Interviewer: What is the target, and where does the binder sit?

Designer: It is a bacterial GIY-YIG domain-containing protein, or possibly one domain of it. The binder, a nanobody, is modelled against a site that combines a helix face, a hydrophobic strand edge and nearby charged residues.

Interviewer: Here is the target sequence: MYYFYILRCSDSSLYCGMTSNLEKRVGEHNSNSSKGAKYLRSKKPVVLVYSETFPDIKTAMNRELQIKRWTKDKKEALIKGDVELLKKL

And the starting nanobody, numbered sequentially rather than by an antibody scheme: EVQLLESGGGEVQPGGSLRLSCAASGFTFSSSGMSWYRQAPGKQREWVSTILDKGGIHYAESVKGRFTISRDNAKNTLYLQMSSLRAEDTAVYYCARAVKIGGLIDVNRADVWGQGTLVTVKP

The predicted pose of the binder on its target:
Amino acid sequence: MYYFYILRCSDSSLYCGMTSNLEKRVGEHNSNSSKGAKYLRSKKPVVLVYSETFPDIKTAMNRELQIKRWTKDKKEALIKGDVELLKKL
Amino acid sequence: EVQLLESGGGEVQPGGSLRLSCAASGFTFSSSGMSWYRQAPGKQREWVSTILDKGGIHYAESVKGRFTISRDNAKNTLYLQMSSLRAEDTAVYYCARAVKIGGLIDVNRADVWGQGTLVTVKP
């Protein structure tokens, strides 16, 4: 089982990631360890605002690559679950 | 028993303000992250804001700059100060205890919910 996820940072910016173990990976980001993303170290506290599950790694990777290219407004529409707005953006 | 009781809802004109309160009992409030959600008629429940036990605060983009979440740990009470209200803010507002994954709050999950308080912004 694979996950695409979005974190919201203390400065309201969004961080996108993909992992096979959501609890472990967000724990690494939340800790002071070097395993967490460098970008997030100055932007704590963070919260998990969105996730999707996939049966295989290729699908999860493709989704992450797709969404990372989106504007902030489009990512926000996805997080909100606003399907109508998402279609327009 | 764990309980969350919302109050302060009512009718208000566009541009108006309301303050919602949520009284908590039956758990260690000061050690819990707390959230507000809302559900408009015919729509899915939407996350509004979260305040962490250590004071970190996050807002949904749609309410940022207009709503202020706060807590009073001595009174076991969560607040939502709403200002510059718009018709799209009409909803039942719910207080909830946040759930963590990997030590982070997941804004899409809560394990305790209040019954809700209705906020109506008149046209």

How do they meet?

Designer: The binder's CDR3 loop lies against the target helix from L22 to N30 and pairs with the strand from V46 to V49. CDR2 covers target P45 and its neighbours, while the framework reaches target R8, S12, E76 and K80. Every structure here, like every gain, loss or tie, is a computational estimate rather than a measurement.

Interviewer: In CDR3, binder L104 rests against target V26, N30 and V46. Does L104I reduce predicted binding?

Designer: No, it increases it, and this design becomes the running best. Isoleucine keeps those contacts and adds target V47 and L48. It is the same size as leucine but branches nearer the backbone, so the gain probably comes from a better fit between helix and strand.

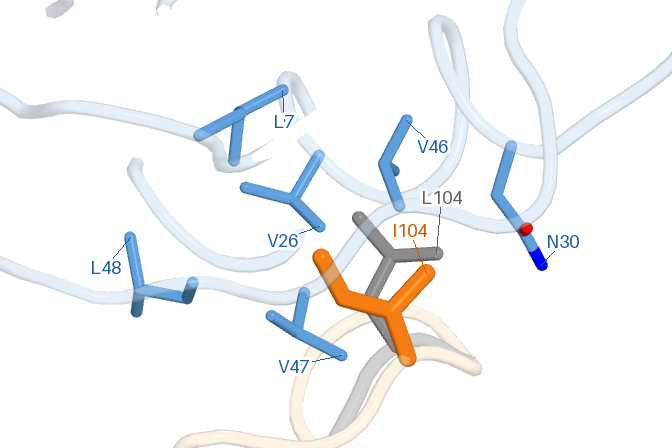
L104I, with the old side chain in gray, the new one in orange, and target residues including V26, N30 and V46 to L48 in blue. Here and below, any dashes link polar atoms that lie close in one sampled model; a bond that most other predictions lack is treated as absent in the text.

Interviewer: Binder G102, in the same loop, only grazes target E23, V26, G27 and N30. Is complex formation favoured or disfavoured by G102N?

Designer: Strongly disfavoured, by prediction. The design has no reliable bound arrangement, so there are no new contacts to describe. Glycine's side chain is just a hydrogen, which may let the loop approach the helix more closely than asparagine allows.

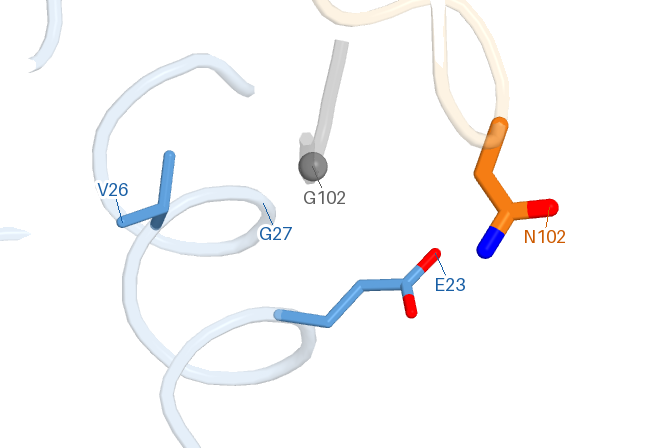
G102N laid onto the earlier design's pose, beside target E23, V26 and G27.

Interviewer: G102A puts just a methyl group at that spot facing the helix. Does it favour binding or disfavour it?

Designer: It is predicted to disfavour it heavily, and no convincing complex emerges. Since alanine is the smallest possible step up, either there is no spare room or the loop needs backbone angles that only glycine adopts easily.

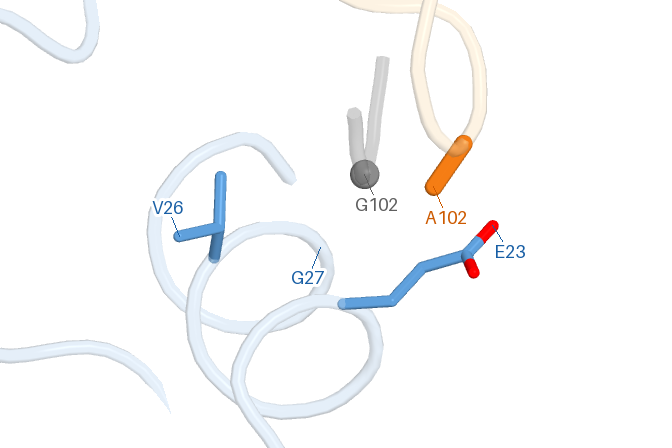
G102A superimposed on the earlier pose, with target E23, V26 and G27.

Interviewer: In CDR2, binder G56 brushes target P45. In terms of binding, is G56D an improvement or a regression over the running best?

Designer: A large predicted regression, leaving the nanobody's placement uncertain. Aspartate would bring bulk and charge beside a proline ring that offers no compensating partner. Losing glycine could also strain the CDR2 loop.

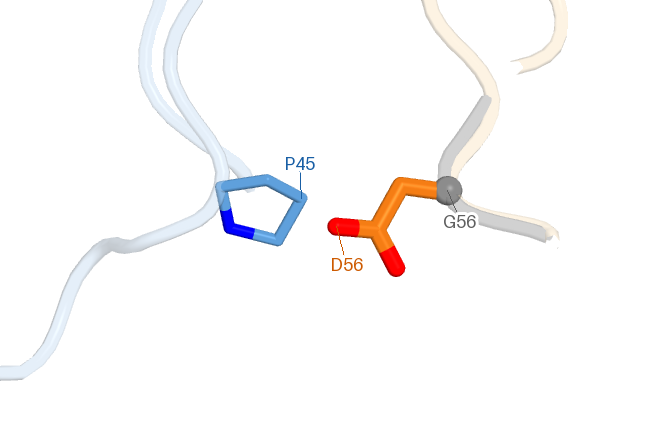
G56D placed on the earlier pose, next to target P45.

Interviewer: G102H puts a ring where the binder's glycine skims the target helix. Claim: this design and the running best bind about equally. True or false?

Designer: False; it is predicted to bind far worse, with no dependable fit. Histidine can both pack and form hydrogen bonds, but neither is likely to help where even alanine is not tolerated.

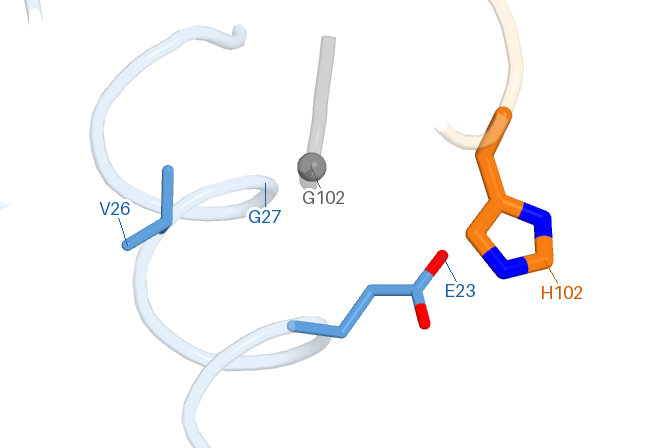
G102H overlaid on the earlier pose, near target E23, V26 and G27.

Interviewer: Binder I104 touches target V26, N30, V46, V47 and L48. Any binding penalty from I104F?

Designer: Yes, a severe computed penalty, and the complex is no longer well defined. Being hydrophobic is apparently not enough. A broad, rigid ring probably cannot fit the space that takes isoleucine or leucine.

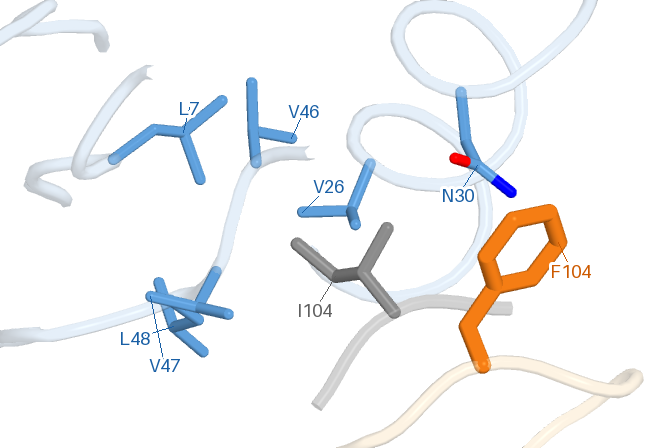
I104F laid onto the earlier pose, among target L7, V26, N30 and V46 to L48.

Interviewer: Binder G103, in CDR3, hydrogen-bonds through its backbone to target N30. Does G103Y reduce binding?

Designer: Yes, it sharply reduces predicted binding, and no trustworthy pose remains. Tyrosine has the same backbone groups to offer, so its bulk or its narrower range of backbone angles may be what upsets the loop.

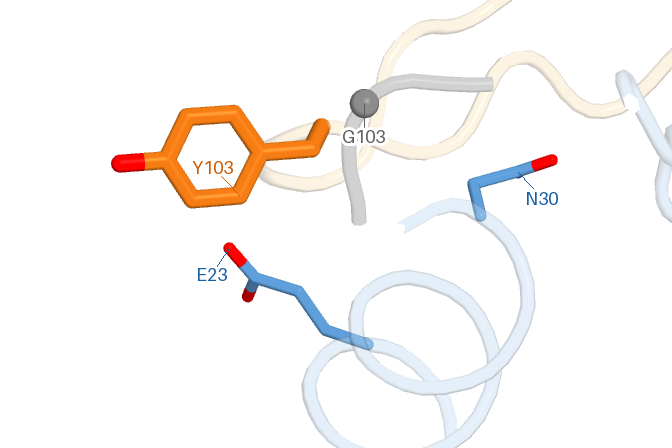
G103Y with target E23 and N30.

Interviewer: In the running best, binder H58 of CDR2 lies against target P45, V46 and V47. Is complex formation favoured or disfavoured by H58F?

Designer: Favoured, in the prediction, so the running best now carries L104I and H58F. Phenylalanine keeps those contacts and also reaches target R8. A nonpolar ring plausibly suits this proline and valine patch better than polar histidine does. The gain comes despite two losses elsewhere: the salt bridge from binder E46 to target K80, and the hydrogen bond from binder G103 to target N30.

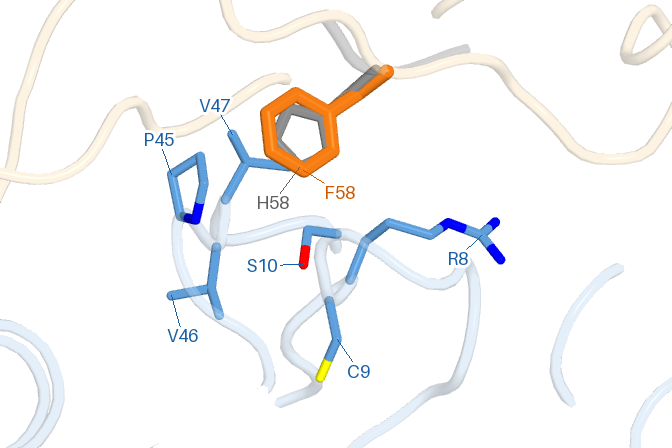
H58F with target R8 to S10 and P45 to V47.

Interviewer: Binder D106, in CDR3, leans on target L48. Does D106R favour binding or disfavour it?

Designer: It greatly disfavours modelled binding, and the design cannot be placed with confidence. The old contact alone doesn't explain that. Binder I105 and V107, on either side, both make backbone hydrogen bonds to target L48, so a longer, oppositely charged residue between them might disturb the pairing.

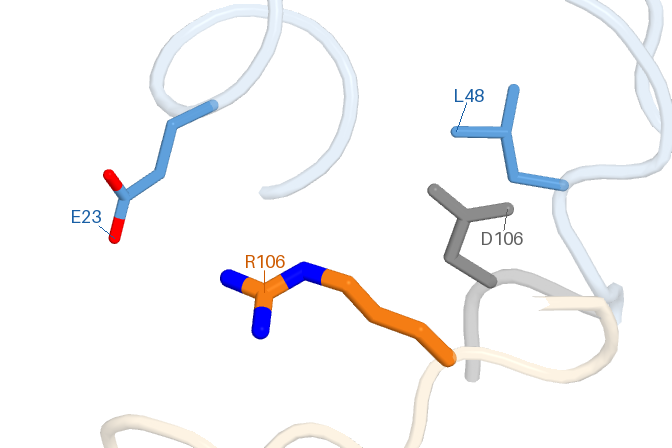
D106R superimposed on the earlier pose, with target E23 and L48.

Interviewer: Binder M34, in CDR1, has no consistent contact with the target. Is M34L an improvement or a regression?

Designer: Neither; predicted binding is on par, and the edit is not carried forward. Leucine makes no lasting contact either. Exchanging similar hydrophobic residues away from the interface presumably leaves the binding surface as it is.

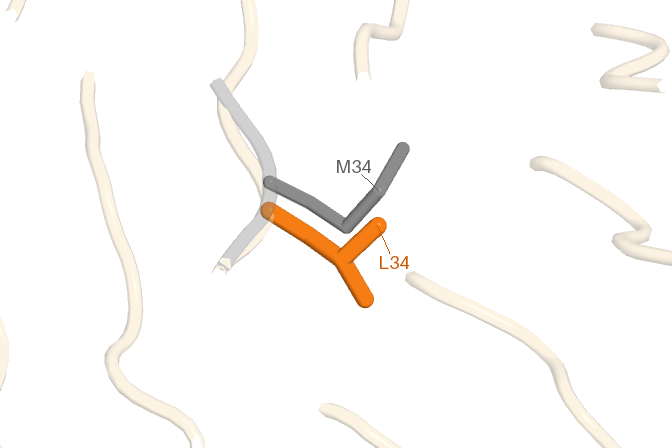
M34L, with no target residue close enough to be drawn.

Interviewer: Binder G103 now makes only glancing contact with target N30. Claim: the G103L design and the running best bind about equally. True or false?

Designer: False; it is expected to bind far worse, and no clear binding mode appears. The running best already lacks the hydrogen bond to target N30, so losing that cannot be the cause. Leucine and tyrosine together suggest a need for glycine's small size or flexibility.

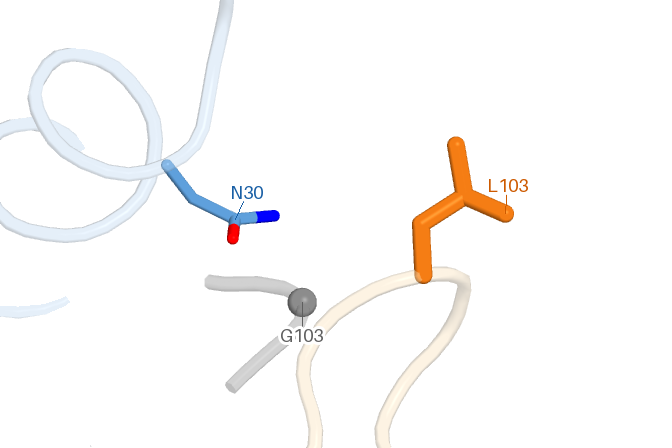
G103L placed on the earlier pose, beside target N30.

Interviewer: Binder I105 pairs backbone to backbone with target L48. Any binding penalty from I105M?

Designer: Yes, a predicted penalty. Methionine keeps the hydrogen bond, so the contacts don't account for it. Side chains that branch near the backbone, like isoleucine's, favour extended strands, and methionine may hold this segment less firmly in shape.

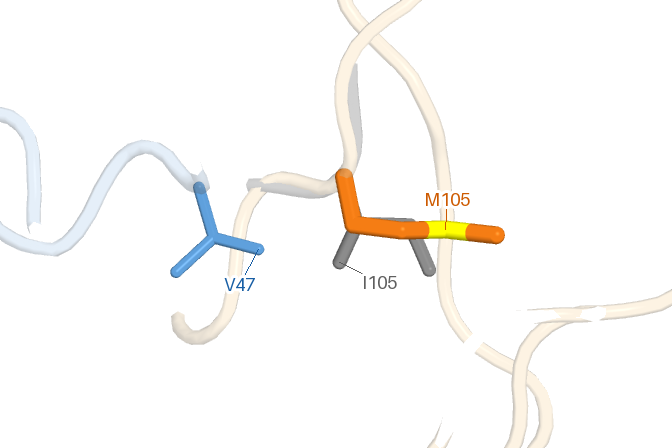
I105M beside target V47.

Interviewer: Binder F58 covers target R8, P45, V46 and V47. Does F58M reduce binding?

Designer: Yes, it reduces computed binding, so phenylalanine stays. Methionine keeps target R8, P45 and V47 and picks up C9 and S10, but loses V46. Reaching further seems to be worth less than covering the hydrophobic patch with a flat ring.

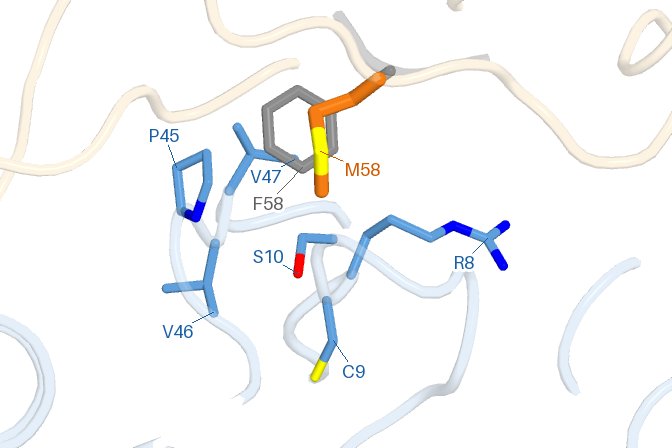
F58M with target R8, C9, S10 and P45 to V47.

Interviewer: I104P replaces the binder isoleucine that spans the target's helix and strand. Is complex formation favoured or disfavoured?

Designer: Heavily disfavoured, according to the prediction, with no credible docked arrangement. Proline restricts the backbone and has less reach. It probably gives up packing while distorting the loop just before the strand pairing begins.

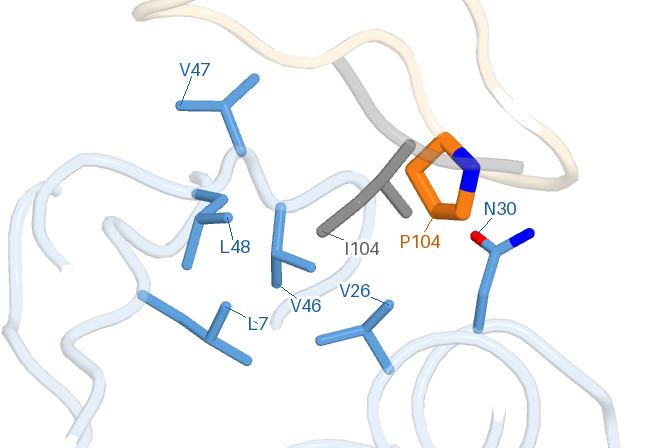
I104P overlaid on the earlier pose, among target L7, V26, N30 and V46 to L48.

Interviewer: With F58 in place, binder G102 still lightly touches target E23, V26, G27 and N30. Does G102N favour binding or disfavour it in this setting?

Designer: It disfavours predicted binding by a wide margin, and the pose is again unresolved. The gain in CDR2 evidently cannot make up for what asparagine does to CDR3.

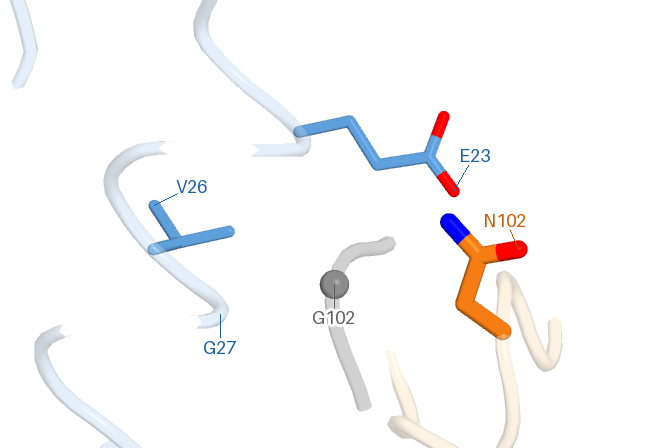
G102N laid onto the earlier design's pose, facing target E23, V26 and G27.

Interviewer: I104M puts an unbranched chain where the binder's isoleucine meets target V26, N30 and V46 to L48. Is that an improvement or a regression?

Designer: Neither; it is predicted to perform on par, and isoleucine is kept. Methionine retains target V26 and L48 but trades the rest for L22 and E23. Nearby, binder G103 regains its hydrogen bond to target N30, binder I105 meets target V47, and binder I101 loses target V26. These shifts may cancel out. Both isoleucine and methionine reach target L48, which the starting leucine does not.

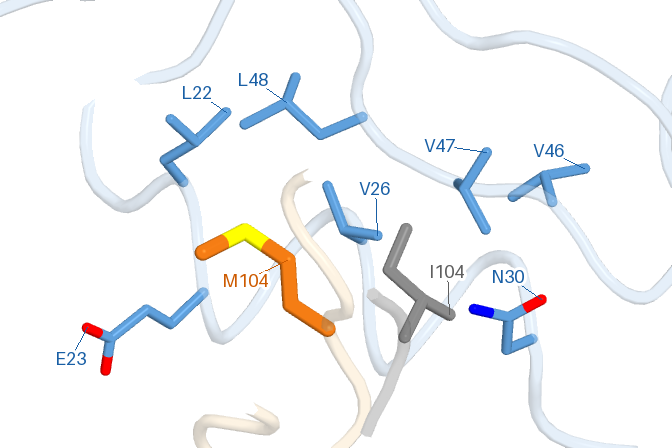
I104M with target L22, E23, V26, N30 and V46 to L48.

Interviewer: G102E places an acid where the binder's glycine just meets target E23, V26, G27 and N30. Any binding penalty?

Designer: Yes, a large predicted one, without a reliable complex to inspect. Repulsion from target E23 could contribute, but alanine, asparagine and histidine also fare badly, so crowding or backbone strain is the likelier common cause.

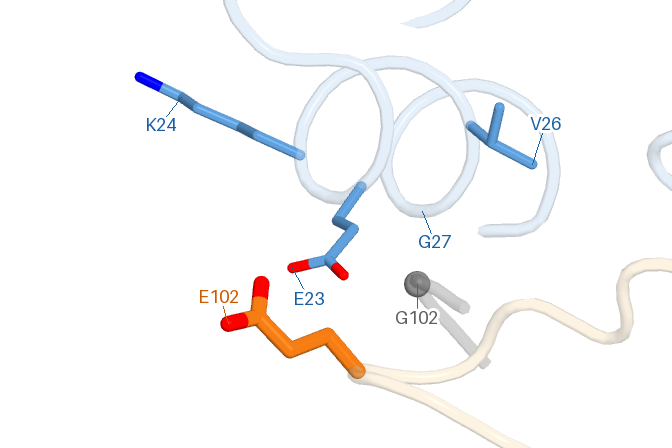
G102E with target E23, K24, V26 and G27.

Interviewer: Which design is best overall?

Designer: The one carrying L104I and H58F. It is predicted to bind far better than the start, with moderate confidence in the modelled interface. Its sequence is: EVQLLESGGGEVQPGGSLRLSCAASGFTFSSSGMSWYRQAPGKQREWVSTILDKGGIFYAESVKGRFTISRDNAKNTLYLQMSSLRAEDTAVYYCARAVKIGGIIDVNRADVWGQGTLVTVKP

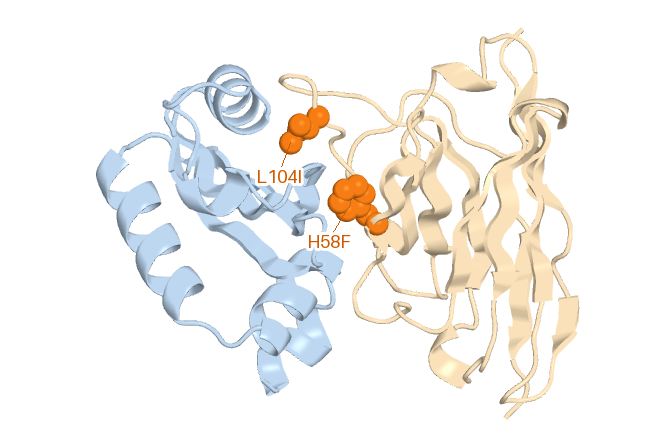
The final complex, with the target in pale blue, the binder in pale orange and the side chains changed by L104I and H58F as orange spheres.

Interviewer: So what does this target want from a binder?

Designer: The predictions favour well-fitted hydrophobic side chains around a backbone pairing. Binder position 104 does best with isoleucine or methionine between the target's helix and strand, alongside binder I101 on the helix. Position 58 prefers phenylalanine over target P45 to V47. Binder I105 and V107 pair with target L48, with isoleucine preferred to methionine at 105, and binder N108 hydrogen-bonds to the backbone of target V49. Binder E61 adds salt bridges to target R8 and K72, though no edit tests their worth.

The predictions also favour keeping glycine at binder positions 56, 102 and 103, where light contact does not mean room to grow. They argue against phenylalanine or proline at 104, arginine at 106, methionine at 58, and even a methyl group at 102.